Designing a minibinder against an NADPH-dependent FMN reductase

The target is an NADPH-dependent FMN reductase from Aquitalea magnusonii, or possibly one domain of it.

Target sequence: MKQLLIVYASQTGHTLQLVDALCLPLLPLCAELHIHRLPAAEAGLDDLLAADAIVLATPENFGYMAGKVKDFFDRTYYPAQGKTEGLPYLMLVSAGNDGLGALQAMRRIACGYGWKEVLPPLLAQGEVLPQHRERAMELGELLAAGMLVGRW

Starting binder, 66 residues: QFFKIQFEKIKEAIPSDDEEADELLEELEKYVEEFDEDDDDDEEDRIEYLILKILLKLYLYIKKNQ

Computed backbone of the complex, before any changes:
Amino acid sequence: MKQLLIVYASQTGHTLQLVDALCLPLLPLCAELHIHRLPAAEAGLDDLLAADAIVLATPENFGYMAGKVKDFFDRTYYPAQGKTEGLPYLMLVSAGNDGLGALQAMRRIACGYGWKEVLPPLLAQGEVLPQHRERAMELGELLAAGMLVGRW
Amino acid sequence: QFFKIQFEKIKEAIPSDDEEADELLEELEKYVEEFDEDDDDDEEDRIEYLILKILLKLYLYIKKNQ
Repeated sequence: MKQLLIVYASQTGHTLQLVDALCLPLLPLCAELHIHRLPAAEAGLDDLLAADAIVLATPENFGYMAGKVKDFFDRTYYPAQGKTEGLPYLMLVSAGNDGLGALQAMRRIACGYGWKEVLPPLLAQGEVLPQHRERAMELGELLAAGMLVGRW
Repeated sequence: QFFKIQFEKIKEAIPSDDEEADELLEELEKYVEEFDEDDDDDEEDRIEYLILKILLKLYLYIKKNQ
């Protein structure tokens, strides 16, 4: 049983729409893949250490990730040091602007953990449109495919 | 290298007279032969994603028939 951890923060529902879309094509895979979907405030070290891959989903607030996502990193970084090298990760960002502040900050932190960026991030600028949801679904399928066939 | 190894493993796991699986295996072989591990441009990413989708279909197909 492979474990997919999804750590998310959402205030207006935009980020949740991306997470919902990512998870939808994975429902038929429940015999092979467990989705552990947690608000960032509730996710911790034990959840991270059990993960075979992690999705980080956040709005961009003030050019940065949501505070609860940063708090997840603050609580888990040093306790996880040396224990999550090579963990596959994927980022989902909803933003009113370009979202690059959130993406770059999370990528820097993930690099510090030694995680592996196995797929390009999804940025949904403005309203969450059908093409954003379709891309989230595709990324979910690709992430799960790589997990199950042993690509990552 | 990884995809070539996975292709051979799956090919050995599937009966030679399975028409549905043969179509997927032919498609997989095509993209595995096109895939260049040393090239990391956007076209190689697209090929890799196609391979992963086909591998997942075959993985689930084999699991269903075990």

The site combines helical target residues such as L142, A145 and V149 with loop residues such as L29, L119 and R151, and is bordered by acidic E32 and E138. The binder meets it with helix 3 and the beginning of helix 1. All structures here are computed, and the effect of each swap is inferred from those models rather than measured. Each step alters the reference, meaning the best design so far, and is compared with it.

1. Problem: What does Y49L, in binder helix 3, do to the starting design? Solution: It scores far below the reference and is dropped. Y49 lies against target L119 and L142, whereas leucine reaches only L142, and binder K53 also stops packing against target E138. A broad ring seems necessary to span this hydrophobic patch.

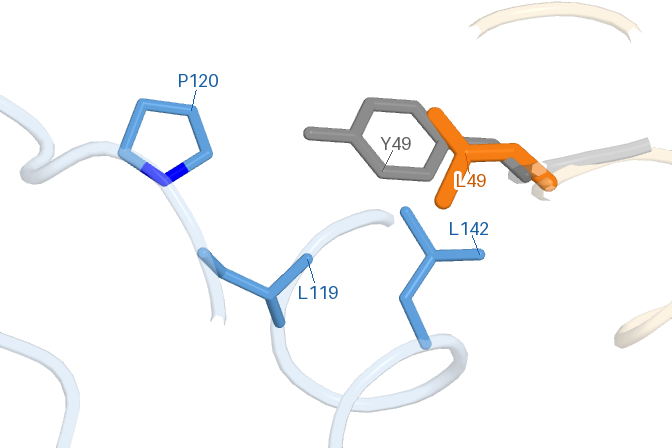
Y49L beside target L119, P120 and L142, with the old side chain gray, the new one orange and target residues blue. These views use one predicted model apiece and draw its polar contacts as dashes; the description keeps to bonds found in a majority of the models.

2. Problem: How does D41S/K64R, changing a binder loop and the end of helix 3, compare? Solution: It ranks about level, so the reference stays. Neither position holds a lasting contact with the target before or after, which probably explains the indifference.

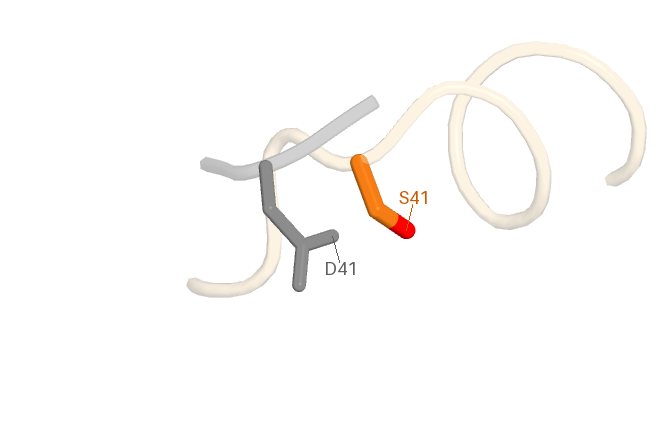
D41S, with no target residue near enough to be drawn.

3. Problem: What follows from L56Y/Y59L, both in helix 3? Solution: The pair is predicted to boost binding and becomes the reference. L56 touches target A145, while the longer Y56 lies against P25, L29 and E141 and hydrogen-bonds to the backbone of P25. L59 keeps the contact with target L148 but gives up the tyrosine's packing and hydrogen bond with E32.

Elsewhere, binder Q6, Y49 and L60 gain contacts with target V149, P120 and P28, respectively. Binder L52 loses target R151, and K53 stops packing against E138 and L142. The reach of Y56 is a plausible source of the gain, but the two swaps are not separated here.

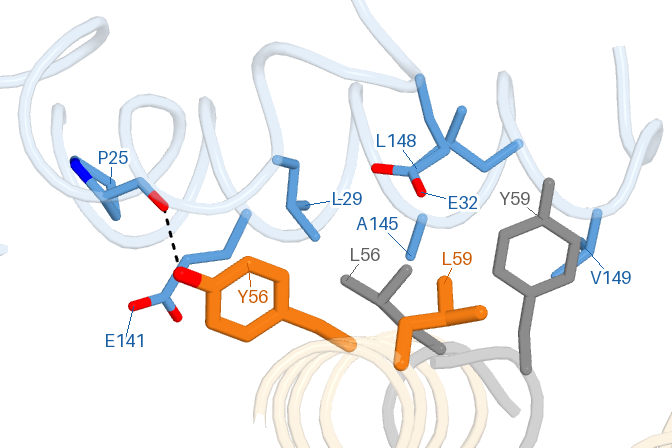
L56Y/Y59L among target P25, L29, E32, E141, A145, L148 and V149.

4. Problem: Where does L60F, late in helix 3, place the design? Solution: It ranks lower and is not kept. Leucine touches both target P28 and L29, but phenylalanine retains only P28. The rigid ring may be too bulky to settle against this loop.

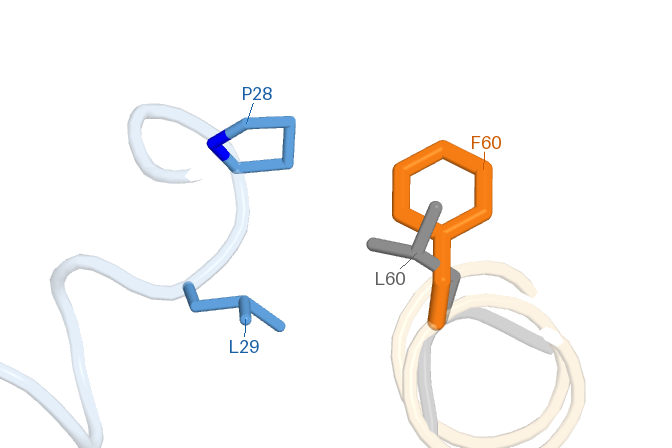
L60F next to target P28 and L29.

5. Problem: What comes of F3G/L52V, in helices 1 and 3? Solution: The design scores far below the reference and is discarded. Beforehand, F3 rests on target R151, and L52 on A145 and W152. Afterward, the binder cannot be placed reliably, so there are no new contacts to interpret. Both swaps remove hydrophobic surface, and either or both could be responsible.

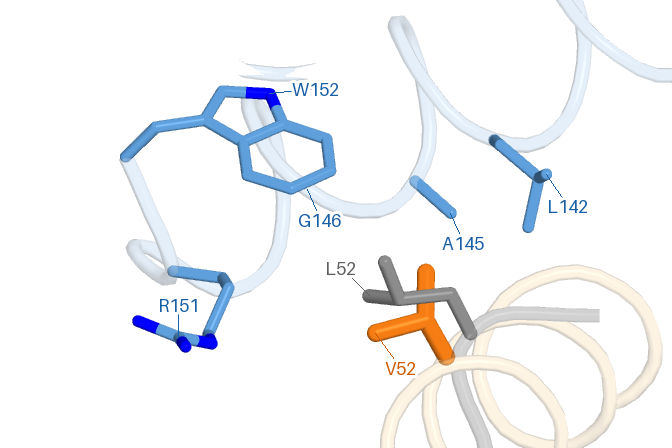
L52V with target L142, A145, G146, R151 and W152.

6. Problem: How does L60W fare at the helix 3 position from step 4? Solution: It is predicted to diminish binding, and leucine stays. Like phenylalanine, tryptophan keeps target P28 and loses L29. The repeated pattern suggests that large aromatic side chains fit poorly here.

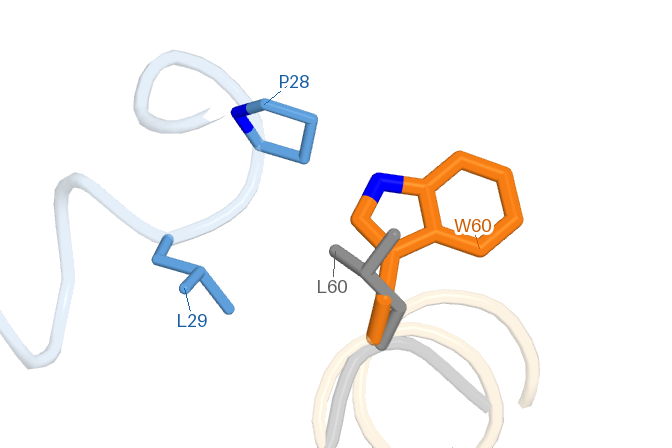
L60W next to target P28 and L29.

7. Problem: What is the effect of F3V/F35M, in helix 1 and a binder loop? Solution: The pair ranks much lower and is set aside. F3 packs against target R151 and F35 grazes it, but neither replacement keeps a stable target contact. New contacts do not compensate, including a hydrogen bond from binder Q6 to the target V149 backbone and packing of binder E48 on R151 and K53 on E138. Losing the ring at position 3 is the likelier cause, though F35M may contribute.

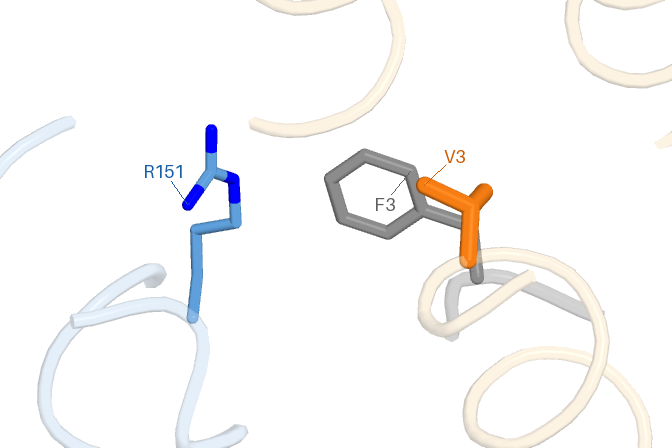
F3V near target R151.

8. Problem: What happens with L52F, in the middle of helix 3? Solution: Predicted binding diminishes sharply, so the reference stands. Leucine sits against target A145 and W152, and phenylalanine touches these along with L142, G146 and R151. Those contacts alone do not explain the loss. The ring may crowd a recess that leucine already fills, so touching more of the target need not mean fitting it better.

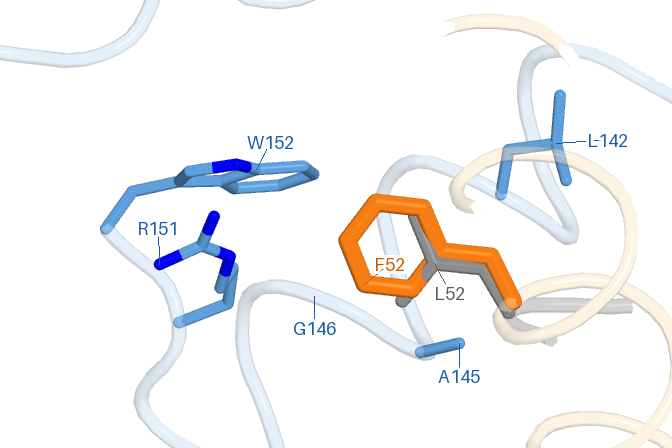
L52F amid target L142, A145, G146, R151 and W152.

9. Problem: How does F3R/L55M, in helices 1 and 3, compare? Solution: It scores well below the reference and goes no further. In place of a ring packed on target R151, R3 brings a positive charge close to that positive side chain. M55 touches target V149 just as leucine does. Binder Y49 also loses target L142, while binder E48 and K53 gain packing on R151 and E138. Repulsion and the missing ring are plausible causes, but L55M is not tested alone.

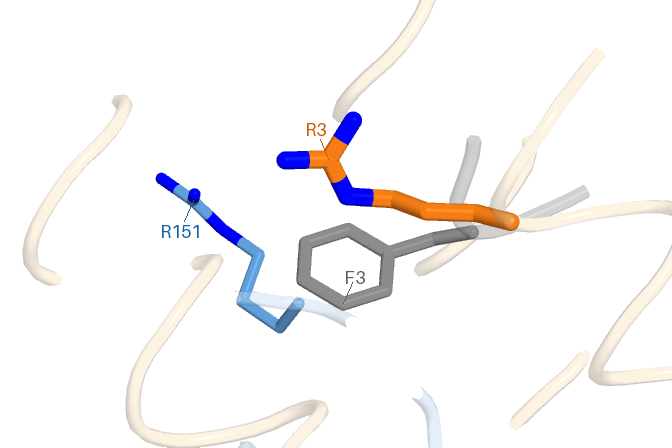
F3R near target R151.

10. Problem: What does L60V do in helix 3? Solution: It scores above the reference and is carried forward with L56Y/Y59L. Valine touches target P28 and L29, as leucine does, so no new partner accounts for the gain. Taken with steps 4 and 6, the result suggests that a compact hydrophobic side chain sits most comfortably against this loop.

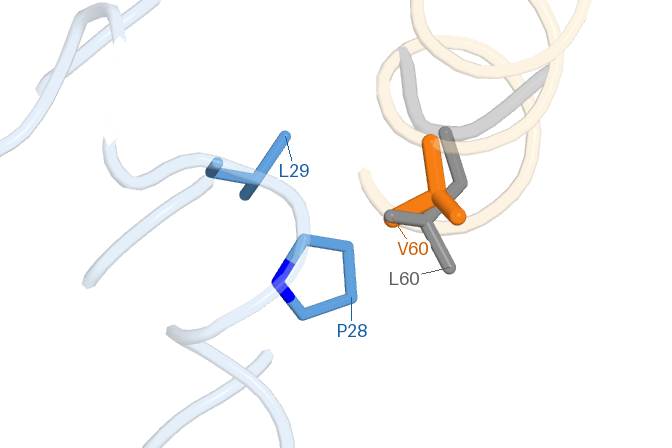
L60V next to target P28 and L29.

11. Problem: Where does K63R, near the end of helix 3, rank? Solution: It comes out roughly even, and lysine is retained. K63 packs against target E32 and forms a salt bridge with it, while R63 keeps only the packing. That bridge may add little, as is common for ion pairs exposed to water.

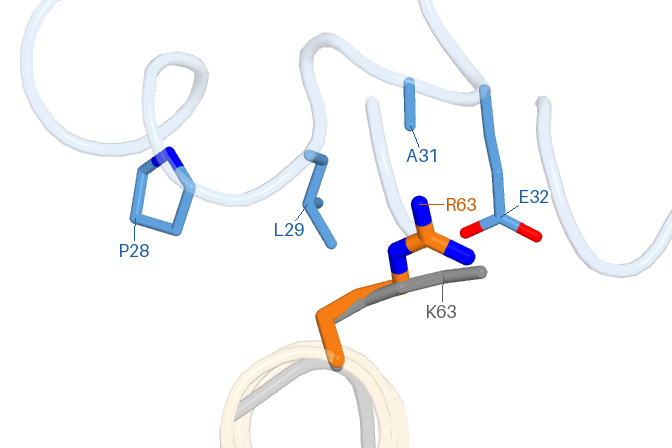
K63R with target P28, L29, A31 and E32.

12. Problem: What results from Q6F in helix 1? Solution: The design ranks lower, and the swap is dropped. Both side chains touch target V149, so the ring finds no new partner, while binder L52 loses contact with target L142. The added bulk may shift the binder enough to loosen its central packing.

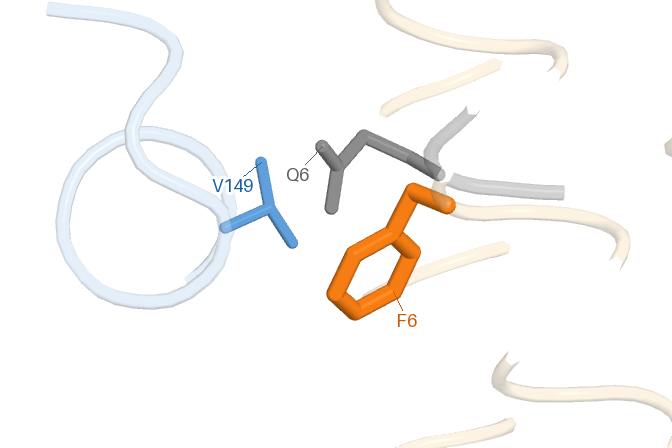
Q6F beside target V149.

13. Problem: How does Y56N/K63R, both in helix 3, fare? Solution: It is predicted to diminish binding greatly and is not adopted. N56 touches target E141 and hydrogen-bonds to its backbone, but loses the tyrosine's contacts with P25 and L29, including the bond to P25. R63 forms a salt bridge with target E32 without lysine's packing. Binder Y49 and L52 also lose target P120 and L142, respectively. Since K63R alone is neutral, Y56N is the probable cause: a short polar side chain appears unable to replace the ring's reach.

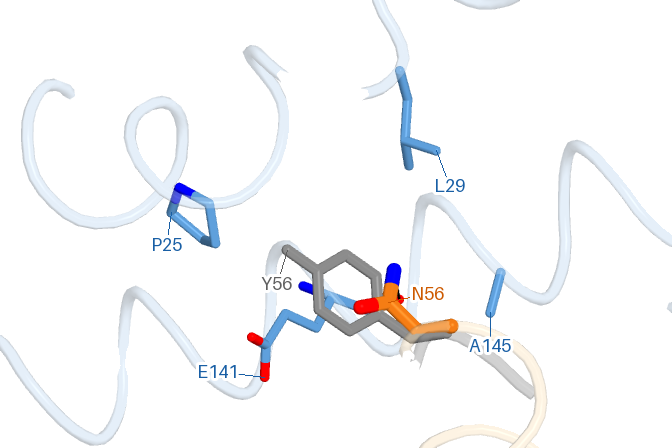
Y56N with target P25, L29, E141 and A145.

14. Problem: What is the effect of F3L in helix 1? Solution: It scores far below the reference, so phenylalanine stays. Leucine fails to maintain the contact with target R151, and binder L52 loses target L142, although binder E48 gains packing on R151. This single swap isolates position 3 and shows that hydrophobicity is not enough in the model. An aromatic face can lie against arginine's flat, charged end, and its absence would fit the glycine, valine and arginine results too.

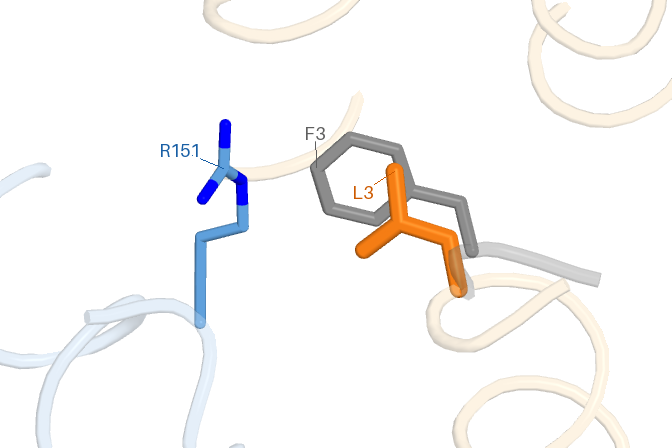
F3L near target R151.

15. Problem: What follows from D17N/E37D, both in binder loops? Solution: Predicted binding is essentially unchanged, as is the reference. Position 17 has no persistent target contact in either form. E37 only brushes target R151, and D37 forms a salt bridge with it, yet no benefit appears. Binder E48 already pairs with that arginine, so another acid may offer little.

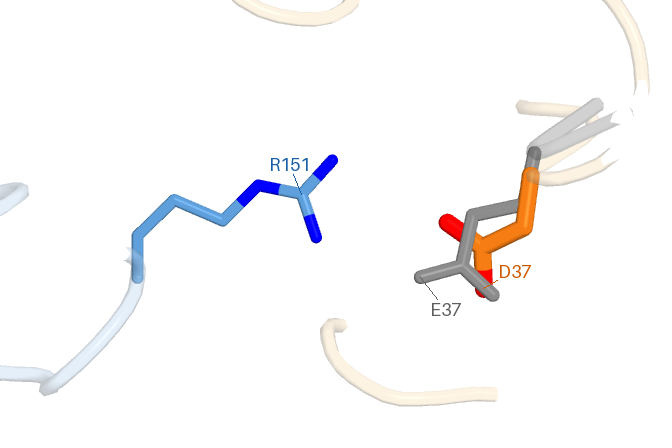
E37D near target R151.

16. Problem: How does Y49F compare in helix 3? Solution: It scores on a par with the reference, which keeps tyrosine. Both rings lie against target L119, P120 and L142. Together with step 1, this suggests that the ring matters and its hydroxyl is dispensable.

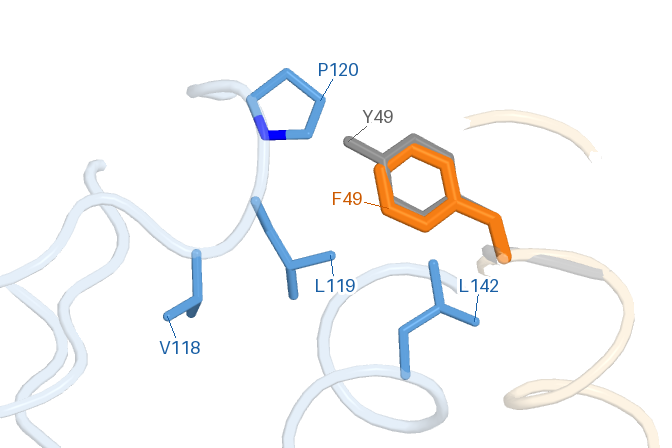
Y49F with target V118, L119, P120 and L142.

The best design overall comes from step 10 and carries L56Y/Y59L/L60V. It ranks higher than the start, and its interface is predicted with confidence.

Final sequence: QFFKIQFEKIKEAIPSDDEEADELLEELEKYVEEFDEDDDDDEEDRIEYLILKILYKLLVYIKKNQ

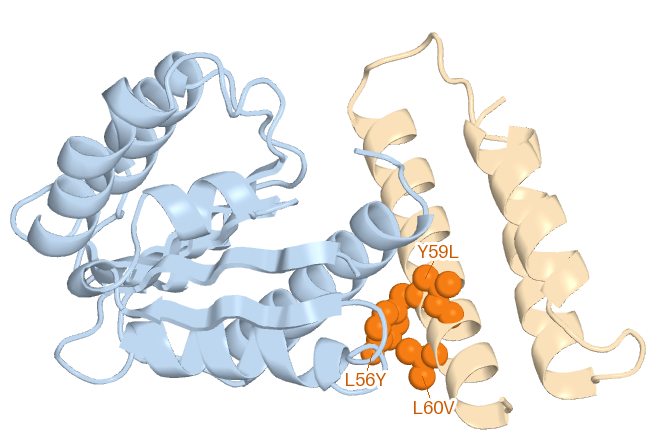
The final complex, with the target pale blue, the binder pale orange and side chains that differ from the start as orange spheres.

The predictions favor a binder with aromatic rings at three positions: phenylalanine at 3 against target R151, tyrosine or phenylalanine at 49 across L119, P120 and L142, and tyrosine at 56 reaching P25, L29 and E141. They prefer moderate bulk elsewhere, with leucine at 52 against L142, A145 and W152, and valine at 60 against P28 and L29.

Binder F2, Q6, L55 and L59 complete the packing along target L148 to R151. Binder E48, K53 and K63 pair with target R151, E138 and E32, although neither losing the bridge at 63 nor adding one at 37 moves the ranking. The changes to avoid, by these predictions, are removing the rings at 3, 49 or 56, bringing positive charge next to target R151, and putting aromatic bulk at 6, 52 or 60.